The target was the putative nuclease HARBI1 from Haliotis rubra.

Target sequence: MYTGSVSKIAELSKDFIQFPVGRGAVRAKEAFGNIAGFPNVVGCIDGTFIRIQRPTANEGDFVNRRGYHSLNVQMCCDANFKITSCNASWPGSVHDSRIFRTSTLCRLFENGQYTGFLLGDSGYPCRWFLLTPLLNPTNAC

Starting minibinder sequence: GLKGFTITLRPSRYKDGGVVKADATLTIERAGDHSEEKSKELDIQVYIAVIKALLSNPAFRPVAENLYEKLEKIIEQ

This is the structural model for those sequences.
């Protein structure tokens, strides 16, 4: 029905998925300090597989490490499990580290528009704003 | 996936008056967060993320539009 479904979802995304800045970043850091015990953390990042039917082209690109066809969606969440960022459109065979390195989210941290630290698992690249469990047991996020 | 929840999408189809329609099922499994208010907001956010991902490929547009209709009902609650 609506040829504008793409633009409507973009508008909803702006309303419901917002990365914290300014005072919002301060509140996010306080929430993580109270729950996770890490100072200056604004979010936790990971990839999420969305299972799909076998695509007609480039099938192998969509097979993830678990052996099913998927999209890999990078998501960031806050201490209240709210999604603050998502980066869609990657086939499931693409590793989380590659999606992050090329993402707008990564660029915004690198250029200082976003502040604080992200928590990620050991599969994420080393960045001054991205904490991984390299000095402790490697199984935590 | 993210700590605290798992997202599963099962696309499906049915016929209504000879027209093939999408009727996808999106399941959100949560570990330890059962607040109804937090669950509704998370549901909305997850639907948005999944719909955006599906719309990146035209082949998944009918599934994305079906999920969008379900999202609208969730928001209206």
């Amino acid at each position: 029905m609506y040829t504008g479904s793409v633009s409507k979802i973009a508008e909803l995304s702006k309303d419901f998925i917002q990365f914290p800045v300014g005072r919002g970043a301060v509140r996010a850091k306080e929430a993580f300090g109270n729950i996770a015990g890490f100072p200056n953390v604004v979010g936790c990042i990971d990839g999420t597989f969305i299972r799909i039917q076998r695509p007609t082209a480039n099938e192998g690109d969509f097979v993830n490490r678990r052996g099913y066809h998927s999209l890999n969606v990078q998501m960031c969440c806050d201490a209240n499990f709210k999604i603050t960022s998502c980066n869609a459109s990657w086939p499931g065979s693409v590793h989380d580290s590659r999606i992050f390195r090329t993402s707008t989210l990564c660029r915004l941290f690198e250029n200082g528009q976003y502040t604080g630290f992200l928590l990620g698992d050991s599969g994420y690249p080393c960045r001054w704003f991205l904490l991984t469990p390299l000095l402790n047991p490697t199984n935590a996020c | 996936g993210l700590k605290g929840f798992t997202i599963t999408l099962r696309p499906s189809r049915y016929k209504d008056g000879g027209v093939v329609k999408a009727d996808a099922t999106l399941t959100i499994e949560r570990a330890g967060d059962h607040s109804e208010e937090k669950s509704k907001e998370l549901d909305i956010q997850v639907y948005i993320a999944v719909i955006k991902a599906l719309l990146s490929n035209p082949a998944f547009r009918p599934v994305a539009e079906n999920l969008y209709e379900k999202l609208e009902k969730i928001i209206e609650q």

All structures and effects on binding described here were predicted by a computer model, not measured.

## Mutant 1: V50W

Substituting tryptophan for V50, in the binder's first helix, weakened the modelled interaction. Valine had rested against target I50, whereas the mutant could not be placed reliably on the target. A bulky indole probably did not fit a space suited to a small branched side chain.

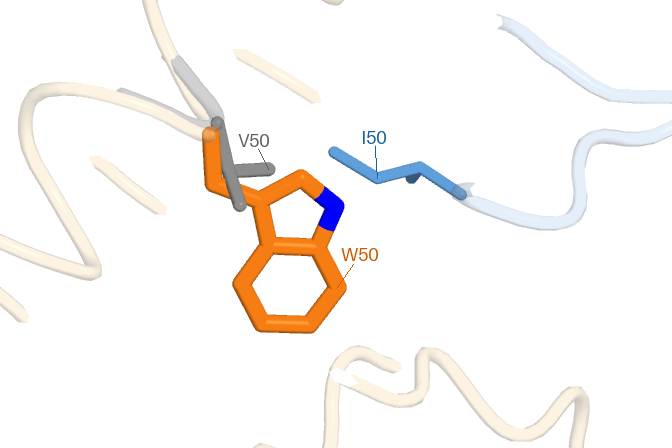
V50W beside target I50, with the old side chain in gray, the new one in orange and target residues in blue. Only one of the repeated predictions is pictured each time, with dashes for its possible hydrogen bonds; the discussion ignores those that don't recur across predictions.

## Mutant 2: I51W

The predicted effect of I51W, at the next helical position, was strongly negative. Isoleucine had made a hydrophobic contact with target I9, and with tryptophan no dependable binding pose emerged. Both residues are nonpolar, so size and shape were the likelier problem.

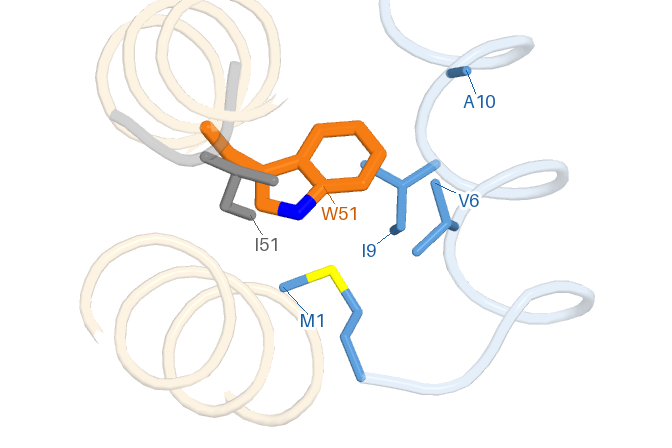
I51W with target M1, V6, I9 and A10.

## Mutant 3: I48M

I48M was computed to be unfavorable. From the first helix, isoleucine had nestled among target I9, L12, S13, F16 and I17; the methionine mutant's position was uncertain. This largely hydrophobic patch may prefer a compact, branched side chain to a flexible one of similar volume.

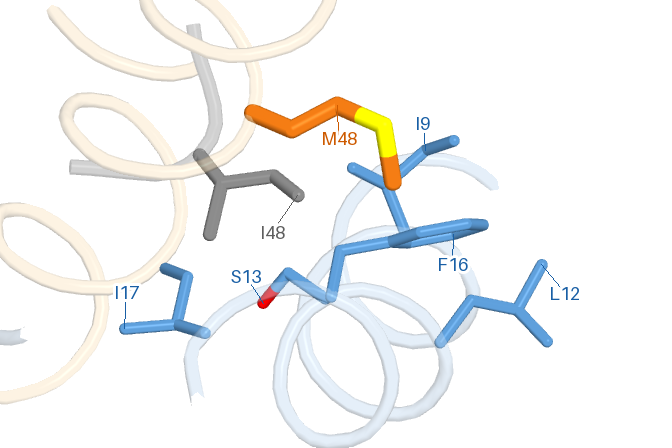
I48M among target I9, L12, S13, F16 and I17.

## Mutant 4: A53Y

With A53Y in the first helix, the binder was less likely to bind, by the model. Alanine's methyl group had lain against target A88, and tyrosine left no convincing complex. So close an approach probably offered little room for a ring.

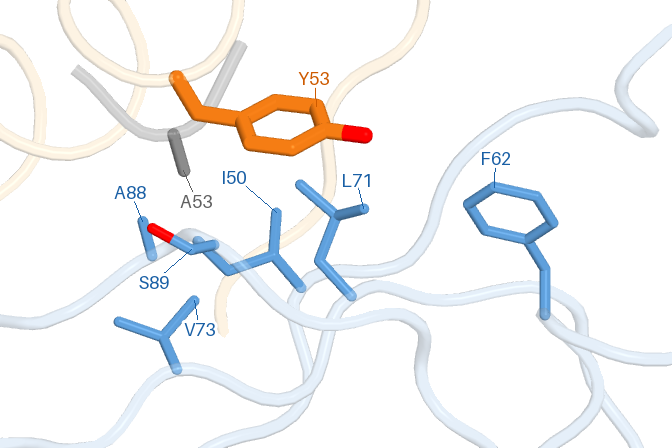
A53Y with nearby target residues, including L71, V73 and A88.

## Mutant 5: Q45R

The modelled interaction became weaker with Q45R. This first-helix glutamine had hydrogen-bonded to the backbone of target F16 and I83 while leaning on K82 and I83. Arginine gave no reliable pose, perhaps because it is longer, cannot accept hydrogen bonds through its side chain and would bring positive charge near target K82.

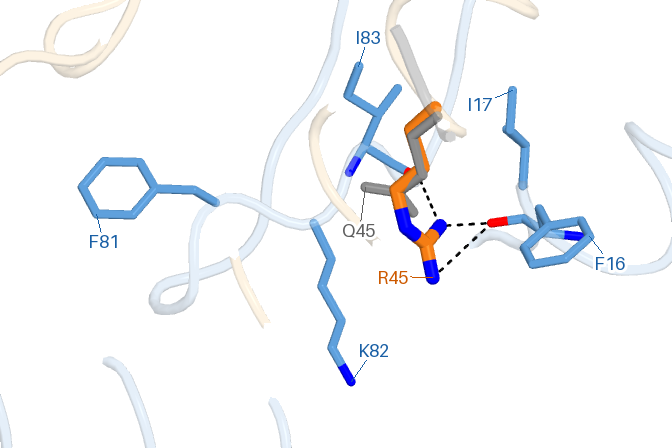
Q45R with target F16, I17, F81, K82 and I83.

## Mutant 6: F60Y

F60Y, in the loop between the binder's helices, strengthened the modelled interaction. Phenylalanine had contacted target I52. Tyrosine kept that contact, reached target Q53 and hydrogen-bonded to its backbone. The added hydroxyl apparently supplied a polar anchor without sacrificing the ring's packing. This mutant became the baseline.

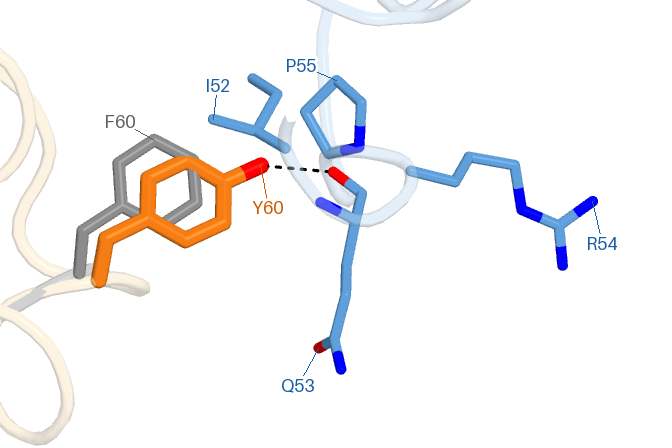
F60Y alongside target I52, Q53, R54 and P55.

## Mutant 7: D33E

D33E, in a binder loop, was computed to be highly unfavorable. Aspartate had made no lasting contact with the target, yet lengthening it by a methylene group left the complex poorly defined. The contacts did not explain this result.

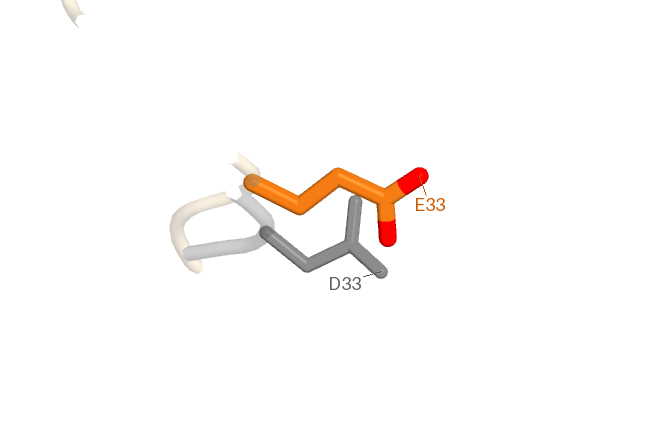
D33E, with no target residue near enough to be drawn.

## Mutant 8: L54D

L54D made the binder much less likely to bind, by the model. This first-helix leucine had only grazed target I52 and L71, but the aspartate mutant had no trustworthy pose. A charge is costly in nonpolar surroundings, and aspartate favors helices less than leucine does, so either the interface or the fold may have suffered.

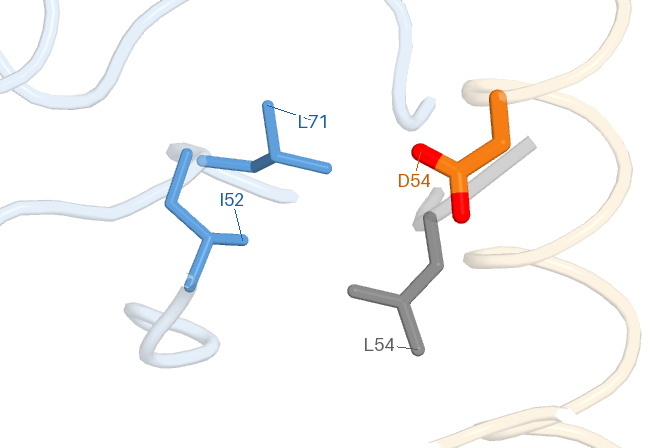
L54D near target I52 and L71.

## Mutant 9: K38R

The substitution K38R, in the first helix, had a large negative predicted effect. Lysine had just brushed target N80, and with arginine the binder could not be positioned with confidence. The charge was unchanged, and so slight a contact offered no clear explanation.

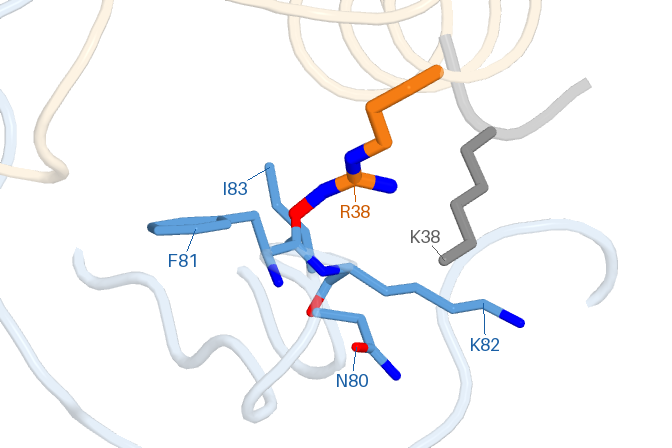
K38R near target N80, F81, K82 and I83.

## Mutant 10: A53N

A53N greatly weakened the modelled interaction. In the baseline, alanine lay in light contact with target L71, V73 and A88; asparagine yielded no credible pose. Like tyrosine, it may have crowded the site, and its amide would have found few hydrogen-bond partners among these nonpolar side chains.

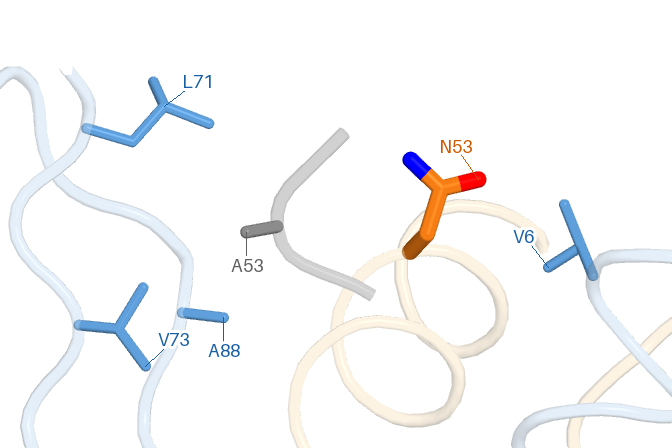
A53N laid onto the earlier design's pose, with target V6, L71, V73 and A88.

## Mutant 11: K52E

Reversing a first-helix charge with K52E was computed to be unfavorable. Glutamate retained lysine's contact with target I9 and its hydrogen bond to S13. Elsewhere, binder R30, V46 and Y68 gained contacts, while L2, E41 and L42 lost theirs with target M75, K82 and I83, respectively. This rearrangement may have mattered, since the local contacts did not account for the outcome.

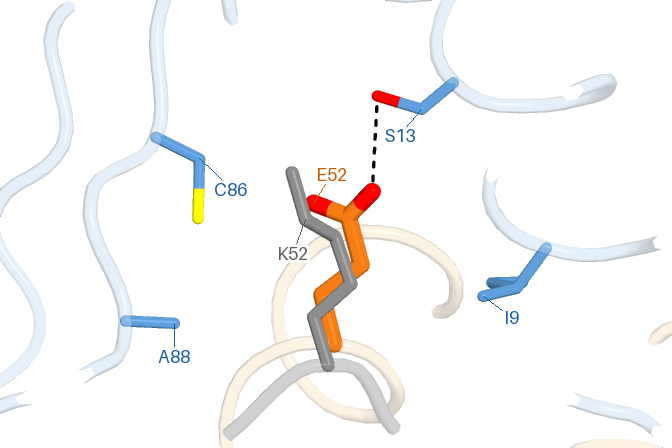
K52E with target I9, S13, C86 and A88.

## Mutant 12: E65R

E65R, in the second helix, left the modelled interaction essentially unchanged, and the baseline was kept. Glutamate had skimmed target Y2 and S5, and arginine did the same while also brushing M1. Such a peripheral position seemed to tolerate either charge.

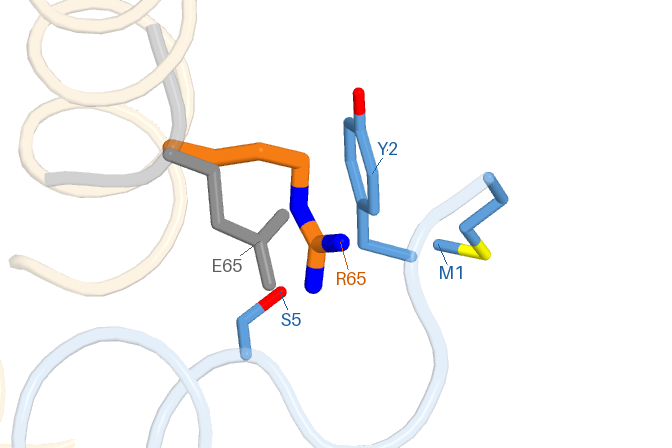
E65R near target M1, Y2 and S5.

## Mutant 13: E41D

The predicted effect of E41D, in the first helix, was about neutral. Glutamate had lain against target K82 and formed a salt bridge with it, which the shorter aspartate lost. Meanwhile, binder F5, I7 and A53 gained contacts with target C77, T48 and A88, respectively. Either these compensated or the salt bridge contributed little. The substitution was not retained.

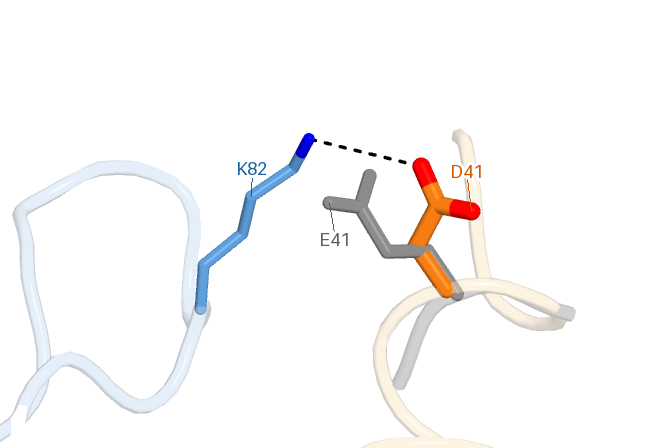
E41D beside target K82.

## Mutant 14: L71H

With L71H in the second helix, the modelled interaction became far weaker. Leucine had made only marginal contact with target I9 and L12, and histidine left the binder's placement unresolved. A polar ring may have disturbed the binder's own hydrophobic packing or suited these nonpolar neighbors poorly.

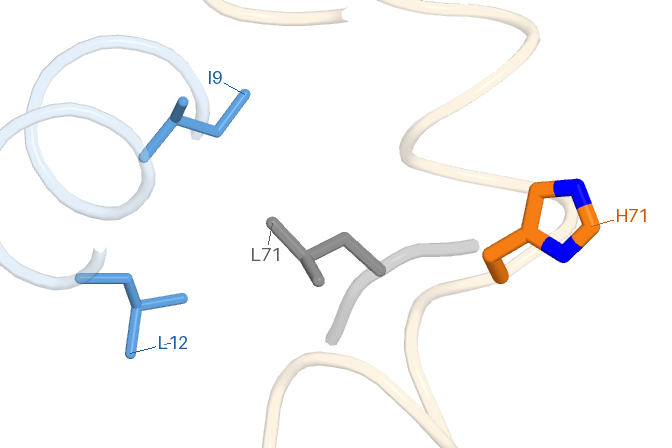
L71H near target I9 and L12.

## Mutant 15: A53V

A53V had a negative predicted effect. Valine pressed against target L71 and V73, which alanine had only brushed. Binder I7 and Q45 also gained contacts, while L2 lost its contact with target M75. Closer packing thus brought no benefit. Tyrosine, asparagine and valine all exceed alanine in size, suggesting that space was the shared constraint.

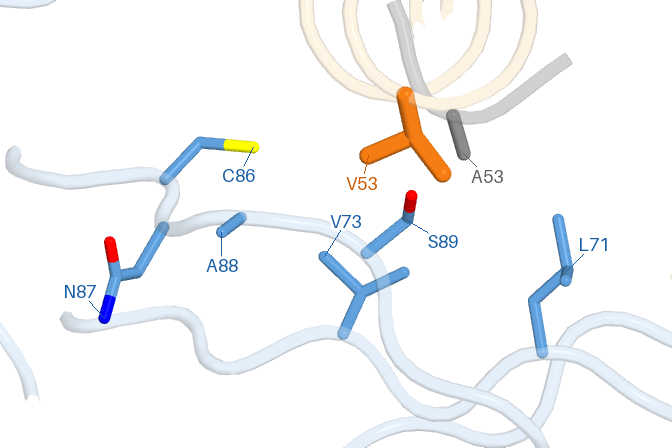
A53V with surrounding target residues, including L71, V73 and A88.

## Mutant 16: Y60A

The loop substitution Y60A lowered the likelihood of binding, by the model. Alanine kept neither tyrosine's packing with target I52 and Q53 nor its hydrogen bond to the Q53 backbone. Binder L9 also lost touch with target I50, although E65 gained target Y2. This supported the inference that the ring and hydroxyl helped secure the loop.

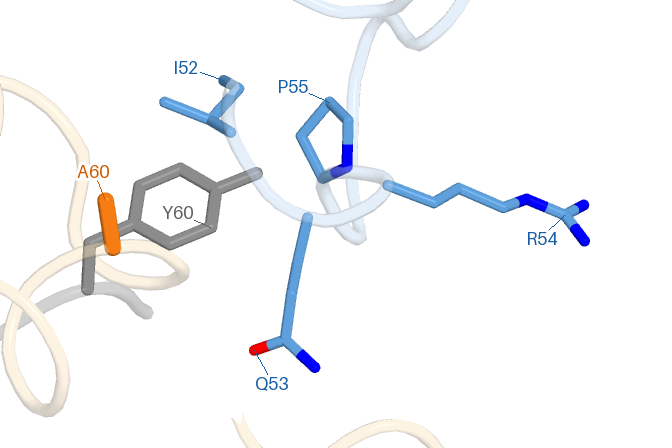
Y60A alongside target I52, Q53, R54 and P55.

## Mutant 17: H34M

H34M, in a binder loop, was computed to be favorable. Histidine had scarcely reached target F81, whereas methionine settled against it, as a flexible nonpolar chain readily can on an aromatic ring. Binder F5 also gained a contact with target C77, and E65 a hydrogen bond to target S5, so the benefit may not have been wholly local. The new baseline carried F60Y and H34M.

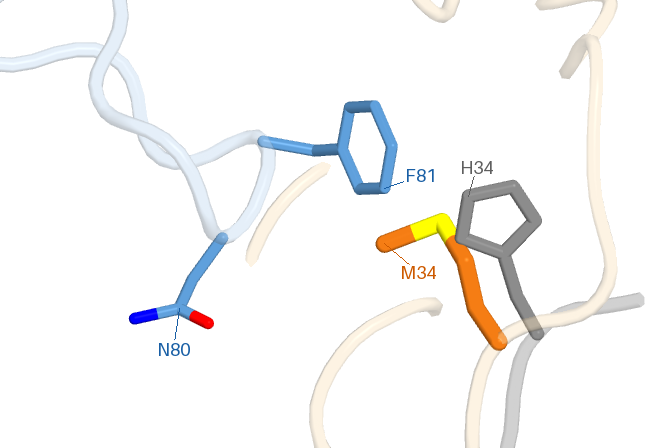
H34M beside target N80 and F81.

## Mutant 18: R13L

The predicted effect of the loop substitution R13L was sharply negative. Arginine had hydrogen-bonded to target Q53, which leucine could only rest against. The bond between binder E65 and target S5 also disappeared, although binder F5 and Q45 gained contacts with target F81 and F16. The added packing apparently did not make up for the lost polar interactions.

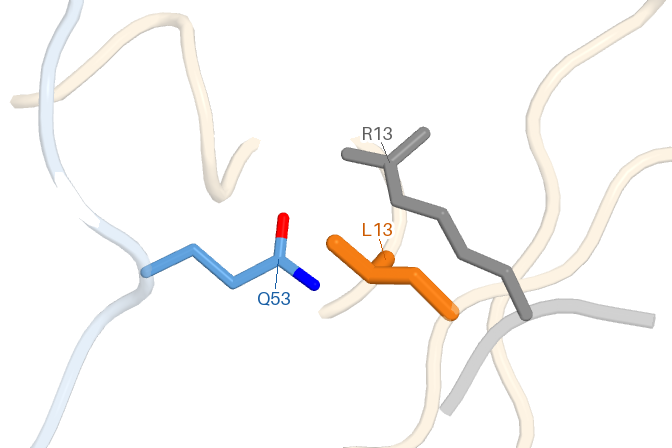
R13L beside target Q53.

## Mutant 19: N57F

N57F, in the loop between the helices, made the modelled interaction stronger. Asparagine had hardly touched target F62, but phenylalanine fitted against F62, L71, S89, W90 and P91. Its ring probably filled an aromatic, largely nonpolar site that the small amide had left vacant. Binder F5 and S56 gained contacts with target M75 and S89, while E65 lost its hydrogen bond to target S5. The substitution was carried forward.

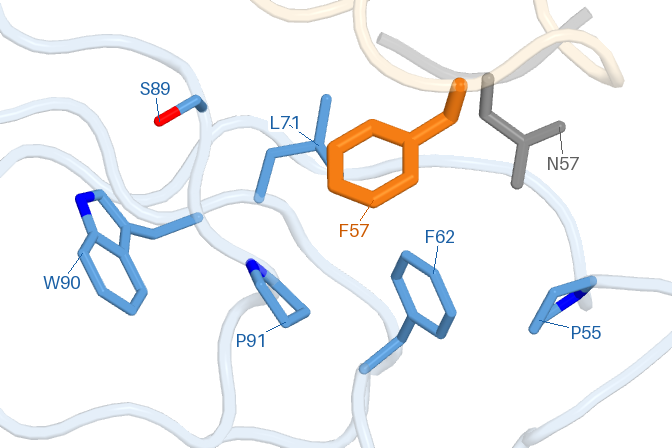
N57F among target P55, F62, L71, S89, W90 and P91.

## What the predictions favor

The best design combined F60Y, H34M and N57F. Its interface was modelled with confidence, and it was predicted to be far more likely to bind than the starting design.

Final sequence: GLKGFTITLRPSRYKDGGVVKADATLTIERAGDMSEEKSKELDIQVYIAVIKALLSFPAYRPVAENLYEKLEKIIEQ

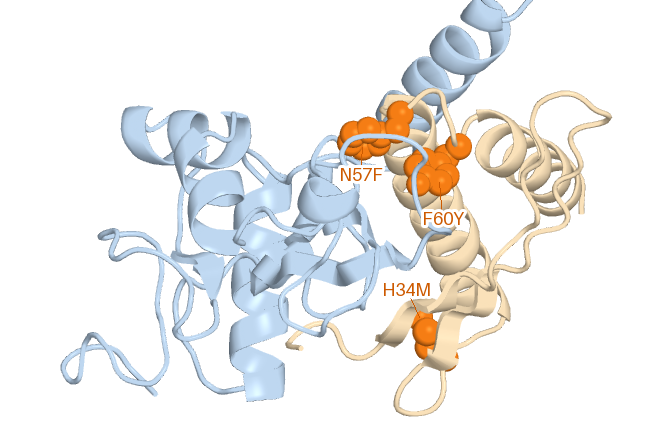
The final complex, with the target in pale blue, the binder in pale orange and the substituted side chains as orange spheres.

The predictions favored a closely fitted hydrophobic first helix. Binder I48 and I51 met the target helix bearing I9, and binder V50 met target I50; branched aliphatic side chains were preferred at each. Position 53, facing target A88, did best as alanine. Binder L2, F5, I7 and L9 extended the nonpolar surface over target C44, I50, M75 and C77, but were never varied.

The loop between the helices favored aromatic residues: phenylalanine at 57 for the site around target F62 and W90, and tyrosine at 60 for target I52 and the Q53 backbone. Methionine was preferred to histidine at 34, although its contact with target F81 was not evident in the final complex.

Among polar residues, the model favored Q45 for bonding to the backbone of target F16 and I83, and K52 over glutamate near target S13. It also preferred R13 to leucine, though the arginine's bond to target Q53 was likewise not evident at the end. Charge reversal at binder position 65 and shortening of E41 mattered little.

The changes to avoid, by these predictions, were extra bulk at binder positions 50, 51 and 53, methionine at 48, polar replacements for L54 and L71, and removal of the ring at 60. D33 and K38 were best left alone too, since even conservative substitutions there were computed to be highly unfavorable.